# Side-chain replacements in a minibinder against a DUF4145 protein

The starting design is a 71-residue minibinder that lays three β-strands across a largely helical surface of its target, a DUF4145 domain-containing protein from Bacteroidota. The structures and effects on binding described here all come from computational prediction, not measurement.

Target sequence: MKELETFIEKVEDFDQLPSSKQIDLFAYFLLIKEKKDGFIAKDILDCFFSSHLPPYSNIPSYLSSRSKGKGKKFIKKNSNRYYLERTFKQSLDEQIGAPALPSEVHSNFFPIELFDNTRGYLKTIANQSLASYNIGIYDGCSVLTRKLIEILIIECFERHGNESLIKREDGNFYFLSDLIAEFLKEPAWNVGRNAKTSLPKIKNIGDKSAHNRRYIARKNDLDDIKDDVRIVIEELIHLVDYENWRK

Starting design: GVEELFREMASNEYVALGLRFSKGPYAMLIFEFKNGSVNSFIFNRKSLSLEAKMRKALEEFQRTVREIEAQ

A model of the two together, with the target as the first chain:
């Protein structure tokens, strides 16, 4: 049942859901995706077996009890044939229509592909920043992008053996303002004039999103700096040179 | 993930953010901690798996608290 597997894959952690929620989703699949004219308890049982999941012990009782009363999920017709109640179907449409975030997030803010040859932890943070942008949580995008830049600067120093320049006496790395200051001092890295202007802009918006309780970032706040972000990320990744770095 | 976020919440002082909402069904837990680390979790508020994920995260938080108190 290839269509069932495809449907299940759209539901995050389907195997960990309560059996009752699994039944509800199987009912949705049978009626909405397979377009059956009603379903019976055996159809649900077959979905459990096809999915290699332990079936709920009393599917007929669940379907019957949830066909009655206030807040019912199903409409029972002749001979134990069931349909989705209209309001409940709408609720499931909303839940299924908002899928789990993909492993690679594509966005107009910056291309995720910049991180293809970097590290998994960087790509994870980049995906989260882009996902935040795409869903309109611009404060999340600005804070996570600031964190990306912070990590990339630290890795520039580590890659080239200069990390002692950015560590405090307790062994912890400098905070971002001092990281930027030290990064811009390095003549060997031929840091462009644009990075000198761009890094403070990126930090400032991230700082406001993180620390100013009255600031709520808007799309334009991020779009105004997206070229700065893209160029800085490209330059930093190039400078680290992950492809030739065995960490 | 959300378990790592809750583990860090149990062991580190946070300084910023918390919970943000989109116009759609999505929300984001995001925390900046005093040590400079940032952890986040984006989720669909209408997700059928949300309760299970949050229960696991709370268990991880409680486990971490107990480990710290046993030191």
């Amino acid at each position: 049942m290839k269509e069932l597997e495809t449907f299940i894959e759209k539901v995050e952690d389907f195997d960990q859901l309560p059996s009752s929620k699994q039944i509800d989703l199987f009912a949705y699949f049978l009626l909405i995706k397979e377009k059956k004219d009603g379903f019976i308890a055996k159809d649900i049982l077959d979905c459990f077996f096809s999915s290699h999941l332990p079936p709920y012990s009393n599917i007929p009782s669940y379907l019957s009890s949830r066909s009655k009363g206030k807040g019912k999920k199903f409409i029972k017709k002749n001979s134990n044939r069931y349909y989705l109640e209209r309001t409940f179907k709408q609720s499931l449409d909303e839940q299924i229509g908002a899928p789990a975030l993909p492993s690679e997030v594509h966005s107009n803010f910056f291309p995720i592909e910049l991180f293809d040859n970097t590290r998994g932890y960087l790509k994870t943070i980049a995906n989260q920043s882009l996902a935040s942008y795409n869903i309109g949580i611009y404060d999340g995008c600005s804070v996570l992008t600031r964190k990306l830049i912070e990590i990339l600067i630290i890795e520039c120093f580590e890659r080239h053996g200069n990390e002692s320049l950015i560590k405090r006496e307790d062994g912890n790395f400098y905070f971002l303002s001092d990281l930027i200051a030290e990064f811009l001092k390095e003549p060997a890295w031929n840091v462009g004039r644009n990075a000198k202007t761009s890094l403070p802009k990126i930090k400032n918006i991230g700082d406001k999103s993180a620390h100013n309780r009255r600031y709520i970032a808007r799309k334009n706040d991020l779009d105004d700096i997206k070229d700065d972000v893209r160029i800085v990320i490209e330059e930093l990744i190039h400078l680290v040179d992950y492809e030739n770095w065995r960490k | 993930g959300v378990e790592e976020l809750f583990r860090e919440m149990a062991s580190n002082e946070y300084v910023a953010l918390g919970l943000r909402f989109s116009k759609g069904p999505y929300a984001m837990l995001i925390f900046e901690f005093k040590n400079g680390s940032v952890n986040s979790f984006i989720f669909n508020r209408k997700s059928l798996s949300l309760e299970a994920k949050m229960r696991k995260a709370l268990e991880e938080f409680q486990r971490t608290v107990r480990e710290i108190e046993a030191q």

At the centre of the sheet, binder Met28 and Ile30 cover a patch that includes target Ile137, Gly140, Val143 and Leu144. Nearby, binder Glu32 forms a salt bridge with target Arg146, while binder Ser40 and the backbone of Gly36 hydrogen-bond to target Gln128 and Lys147, respectively. The loop carrying binder Leu48 and Ser49 reaches the target's N-terminal region.

Each candidate is made from, and compared with, the best design so far, called the template.

## 1. E32D and S49F

With E32D and S49F, predicted affinity is far lower. In the template, binder Glu32 pairs with target Arg146, and binder Ser49 hydrogen-bonds to the backbone of target Glu12. Aspartate shortens the acid's reach and phenylalanine removes the hydroxyl. Either could matter, but the candidate has no reliably modelled position on the target to inspect.

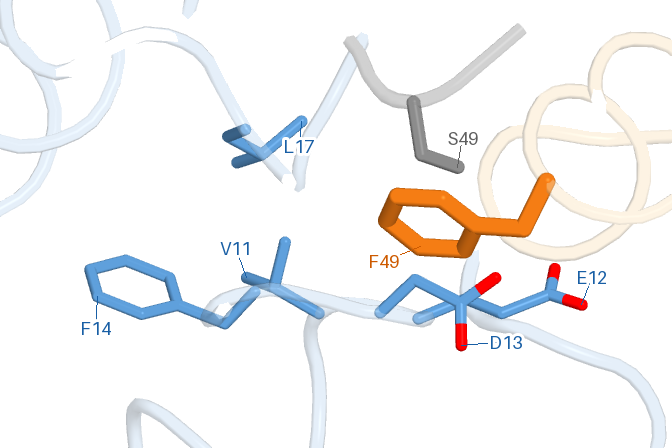
S49F overlaid on the template's pose near target Glu12, Asp13 and Leu17, with the old side chain gray, the new one orange and target residues blue. In every panel, a dashed line is a polar contact in that particular model; some don't hold up in repeat predictions, and the text doesn't count them.

## 2. L48P and E59R

The predicted effect of L48P with E59R is positive. Binder Leu48 lies against target Leu17, Lys21, Leu25 and Gln95, whereas proline meets the wholly nonpolar group of Val11, Leu17 and Leu25 and may also stiffen the loop. Elsewhere, binder Ser40 gains contact with target Leu144, and target Ile135 exchanges binder Ser22 for Ile42.

Position 59, in the binder's second helix, makes no lasting contact before or after, so proline is the likelier cause, although it is not tested alone. Both replacements enter the template.

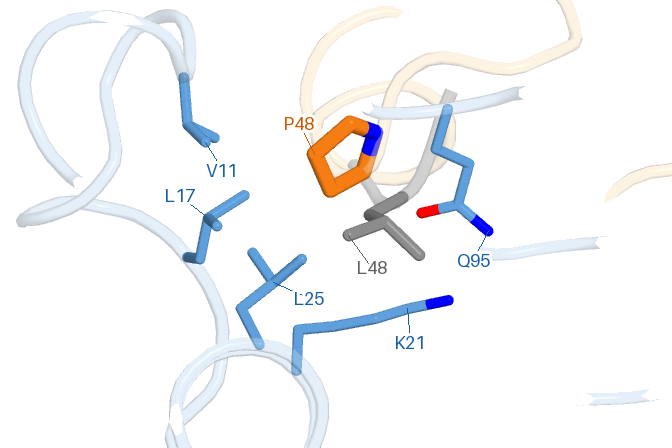
L48P among target Val11, Leu17, Lys21, Leu25 and Gln95.

## 3. E32D and N44Y

Pairing E32D with N44Y has a strongly negative predicted effect, and no dependable complex emerges. The shorter acid may again strain the bridge to target Arg146. Binder Asn44, on the third strand, hydrogen-bonds to the backbone of target Ala98, a geometry that the much larger tyrosine is unlikely to reproduce.

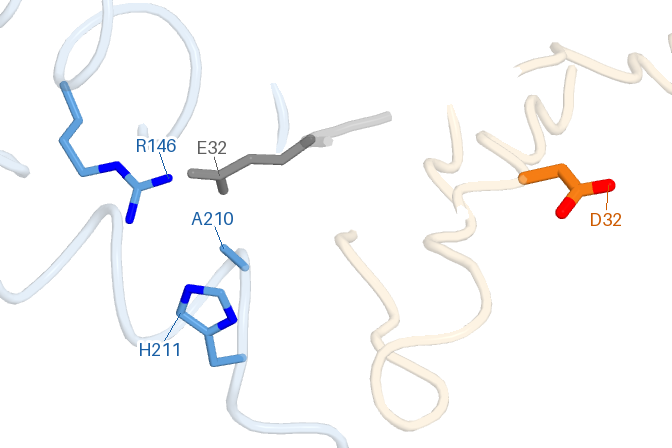
E32D superimposed on the template beside target Arg146, Ala210 and His211.

## 4. L17F and S49E

The candidate carrying L17F and S49E has much lower predicted affinity. Its placement is uncertain, leaving only the old contacts as a guide. Binder Leu17, on the first strand, rests on target Val143 and Ala210, where a rigid ring may fit poorly. Binder Glu49 cannot donate serine's hydrogen bond and would bring negative charge near target Glu12 and Asp13.

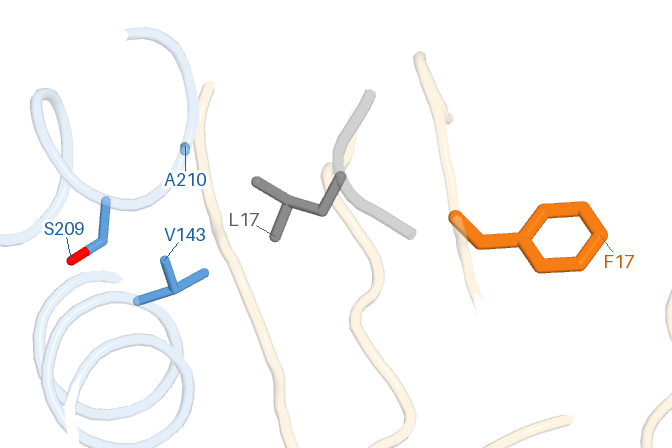
L17F in the template's pose, with target Val143, Ser209 and Ala210.

## 5. E32R

E32R alone lowers predicted affinity sharply. This second-strand replacement turns the salt-bridge partner of target Arg146 into a like charge. Repulsion in place of attraction plausibly explains why no convincing binding mode remains.

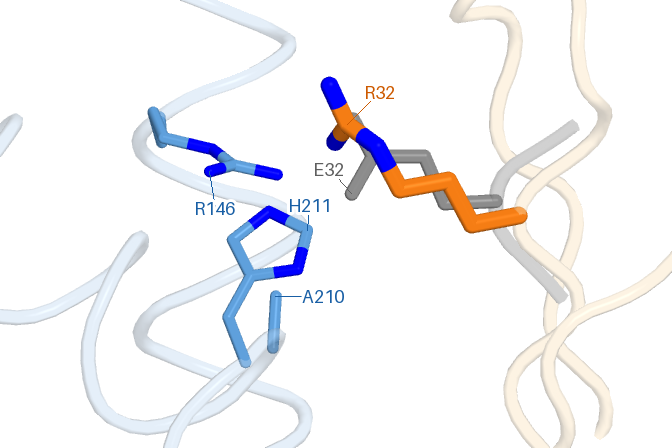
E32R overlaid on the template near target Arg146, Ala210 and His211.

## 6. M28R

For M28R, the predicted effect is large and negative. Binder Met28 extends from the second strand to target Ser132, Ile137, Gly140 and Leu144. The candidate cannot be placed with confidence, probably because burying a charged group on this mostly nonpolar patch is costly.

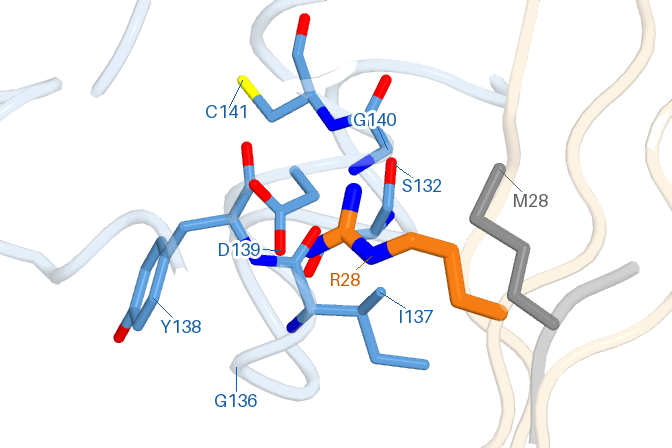
M28R set into the template's pose by target Ser132, Ile137 and Gly140.

## 7. A27G and P48E

Predicted affinity is far lower with A27G and P48E, and the bound arrangement is unresolved. Binder Ala27 only grazes target Ile137, but glycine could loosen the second strand. Glutamate at binder position 48 gives up proline's rigidity and offers a charge to target Val11, Leu17 and Leu25. The two contributions cannot be separated.

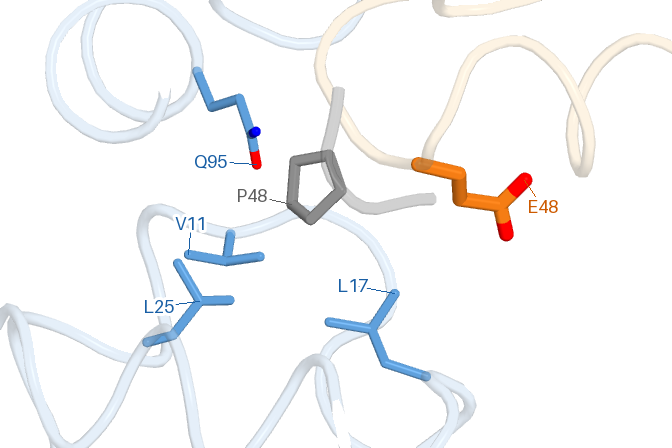
P48E superimposed on the template among target Val11, Leu17, Leu25 and Gln95.

## 8. P48T

The single replacement P48T gives much lower predicted affinity. No trustworthy pose shows how threonine would meet target Val11, Leu17 and Leu25. Since even a small, uncharged substitute fares badly, the loop seems to depend on proline's nonpolar ring, its constrained backbone, or both.

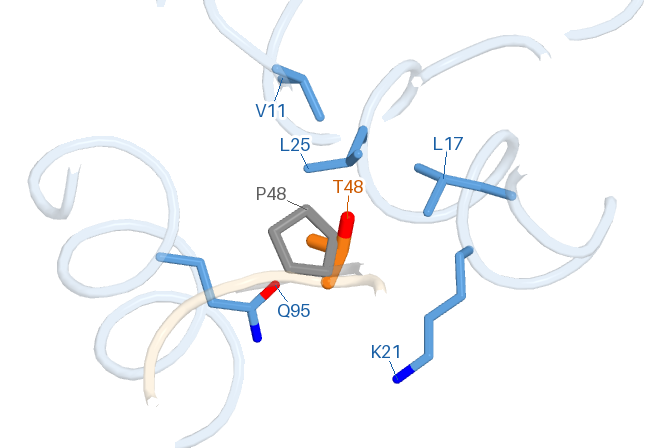
P48T in the template's pose, near target Val11, Leu17, Lys21 and Leu25.

## 9. M28L and E32D

Together, M28L and E32D have a strongly negative predicted effect. Both preserve chemical class, yet the complex is no longer well defined. Branched leucine may not follow methionine's path between target Ser132 and Leu144. Alternatively, aspartate may fall short of target Arg146, which would also fit candidates 1 and 3.

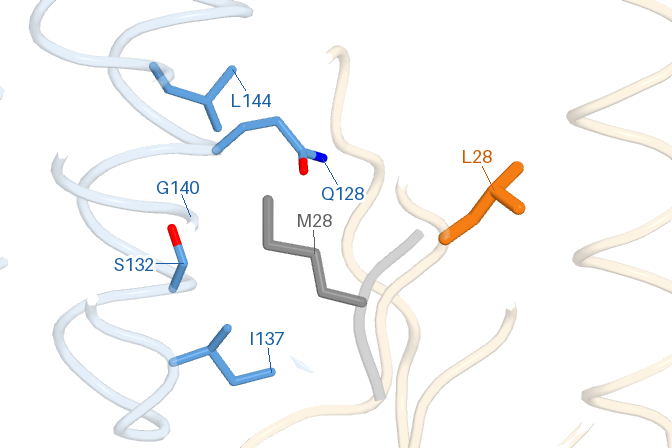
M28L overlaid on the template with target Gln128, Ser132, Ile137, Gly140 and Leu144.

## 10. A16Q

A16Q leaves predicted affinity essentially unchanged. Binder Ala16, on the first strand, brushes target Ala210, and glutamine makes similarly faint contact with Ala210 and His211. The position appears peripheral, and the template keeps its alanine.

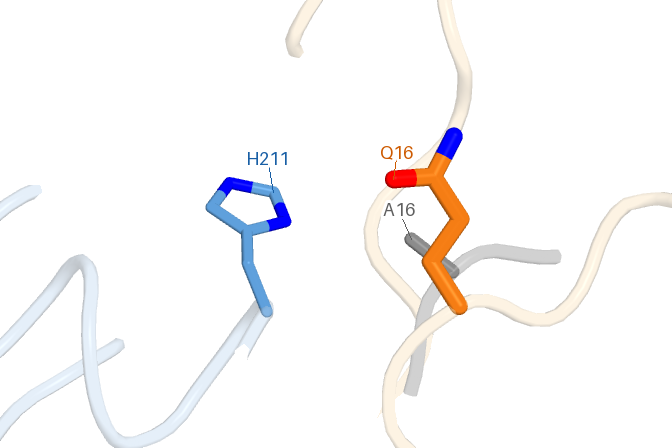
A16Q beside target His211.

## 11. V38F

V38F makes predicted affinity far lower. In the template, binder Val38 sits on the third strand against target Lys147. The candidate has no reliable pose, but a plausible reading is that the aromatic ring is too large and holds the sheet away from the target helix.

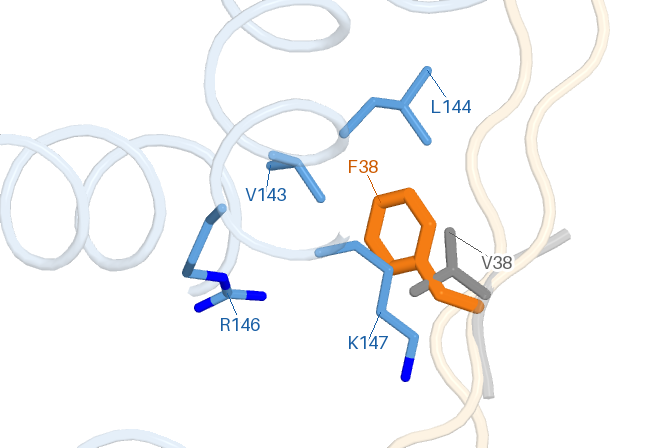
V38F set into the template's pose alongside target Val143, Leu144, Arg146 and Lys147.

## 12. S49T and A52R

With S49T and A52R, predicted affinity is higher. Binder position 49 trades its hydrogen bond to the backbone of target Glu12 for packing against target Glu12, Asp13 and Leu17. In the binder's second helix, Ala52 has no persistent partner, whereas Arg52 reaches target Gln16 and forms a salt bridge with Asp13. Added packing and charge complementarity may both contribute, and the pair is carried forward.

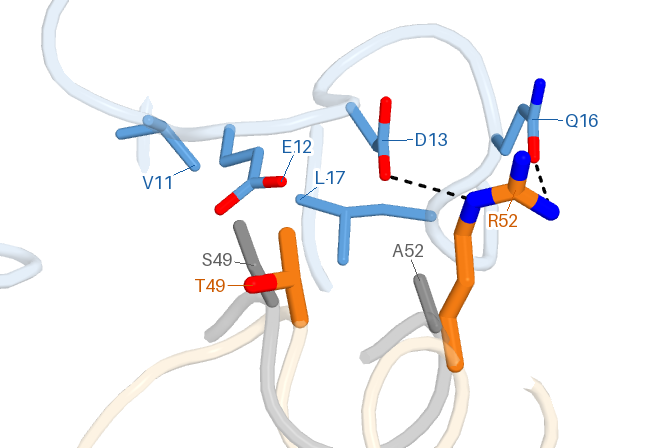
S49T and A52R with target Val11, Glu12, Asp13, Gln16 and Leu17.

## 13. I30V and P48Y

The predicted effect of I30V with P48Y is strongly negative, leaving the binder's position in doubt. In the current template, binder Ile30 lightly touches target Gly140 and Val143, and binder Pro48 lies against target Leu17 and Gln95. Valine may withdraw from the former patch, while tyrosine adds bulk and removes the loop's constraint. Candidate 8 suggests that losing proline could be sufficient.

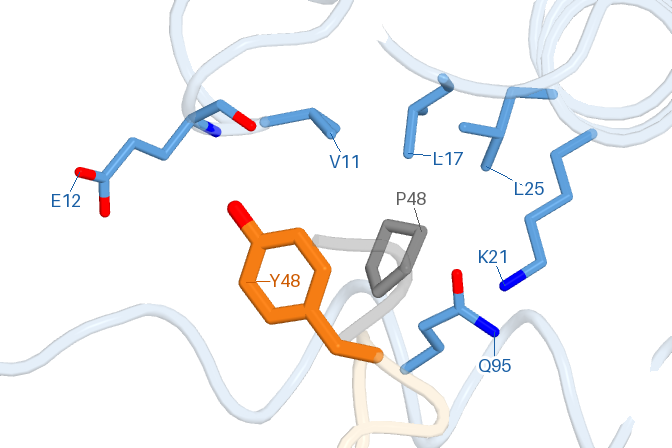
P48Y superimposed on the template near target Val11, Leu17, Leu25 and Gln95.

## 14. I30Y and E32F

Introducing I30Y and E32F yields much lower predicted affinity and no credible docked structure. Phenylalanine eliminates the salt bridge to target Arg146, and tyrosine may crowd target Gly140 and Val143. Either of these neighbouring second-strand rings could be responsible.

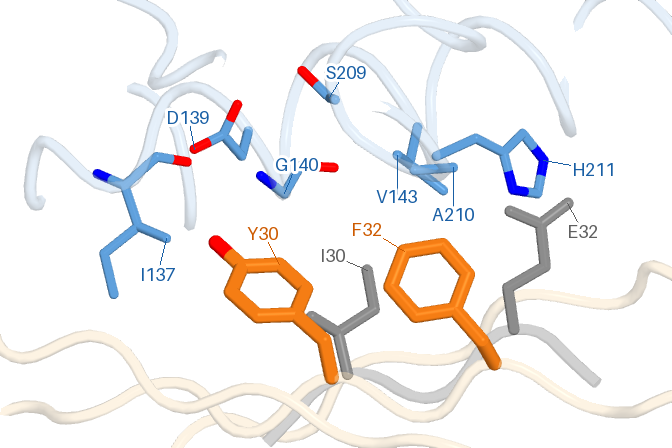
I30Y and E32F in the template's pose, with target Asp139, Gly140, Val143 and Ala210.

## 15. L19Y

L19Y gives far higher predicted affinity. Binder Leu19, on the first strand, has no stable contact with the target, but tyrosine settles against target Val143 and Ala210. The pose shifts as well: binder Leu17 leaves those residues, binder Arg20 stops packing against target Ile137, and binder Phe21 gains target Ile137, Asp139 and Gly140. The benefit probably reflects this wider aromatic seating of the strand as well as the new ring itself. The replacement is retained.

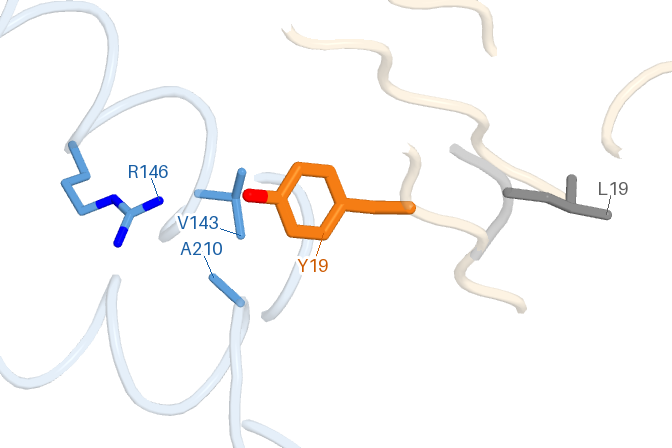
L19Y near target Val143, Arg146 and Ala210, with the old binder overlaid on the new pose.

## The final design and the target's preferences

Candidate 15 is the best overall. It combines L19Y, L48P, S49T, A52R and E59R, and its predicted affinity is far higher than that of the starting design.

Final design: GVEELFREMASNEYVALGYRFSKGPYAMLIFEFKNGSVNSFIFNRKSPTLERKMRKALREFQRTVREIEAQ

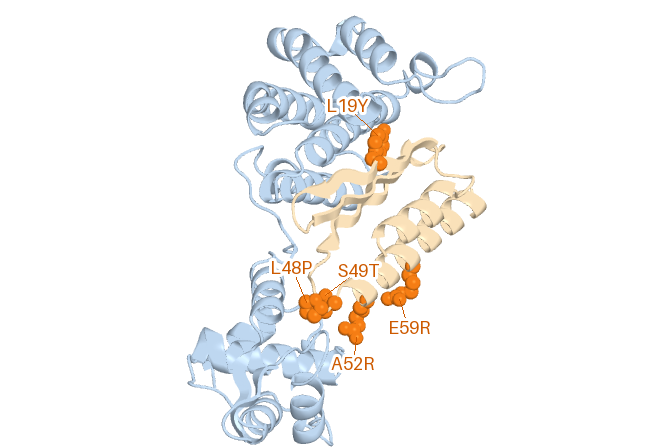
The final complex, with the target pale blue, the binder pale orange and side chains that differ from the start as orange spheres.

The predictions favor a binder sheet with a close-fitting nonpolar centre. Aromatic Tyr19 and Phe21, flexible Met28 and aliphatic Ile30 together cover target Ile137, Gly140, Val143, Leu144 and Ala210, while compact binder Val38 meets target Ile125 and Lys147. Around this centre they favor glutamate at binder position 32, opposite target Arg146. The hydrogen bonds of binder Gly36 and Ser40 and the packing of Tyr26 and Ile42 persist, although no candidate tests them.

Toward the target's N-terminal region, the favored binder residues are proline at 48 and, as a pair, threonine at 49 and arginine at 52. Their support predates the shift in pose, and none is among the final model's main contacts.

The clearest things to avoid are arginine at binder positions 28 or 32, a bulky ring at 38 and loss of Pro48. Shortening Glu32 to aspartate is also suspect, though it is only ever tried alongside another replacement.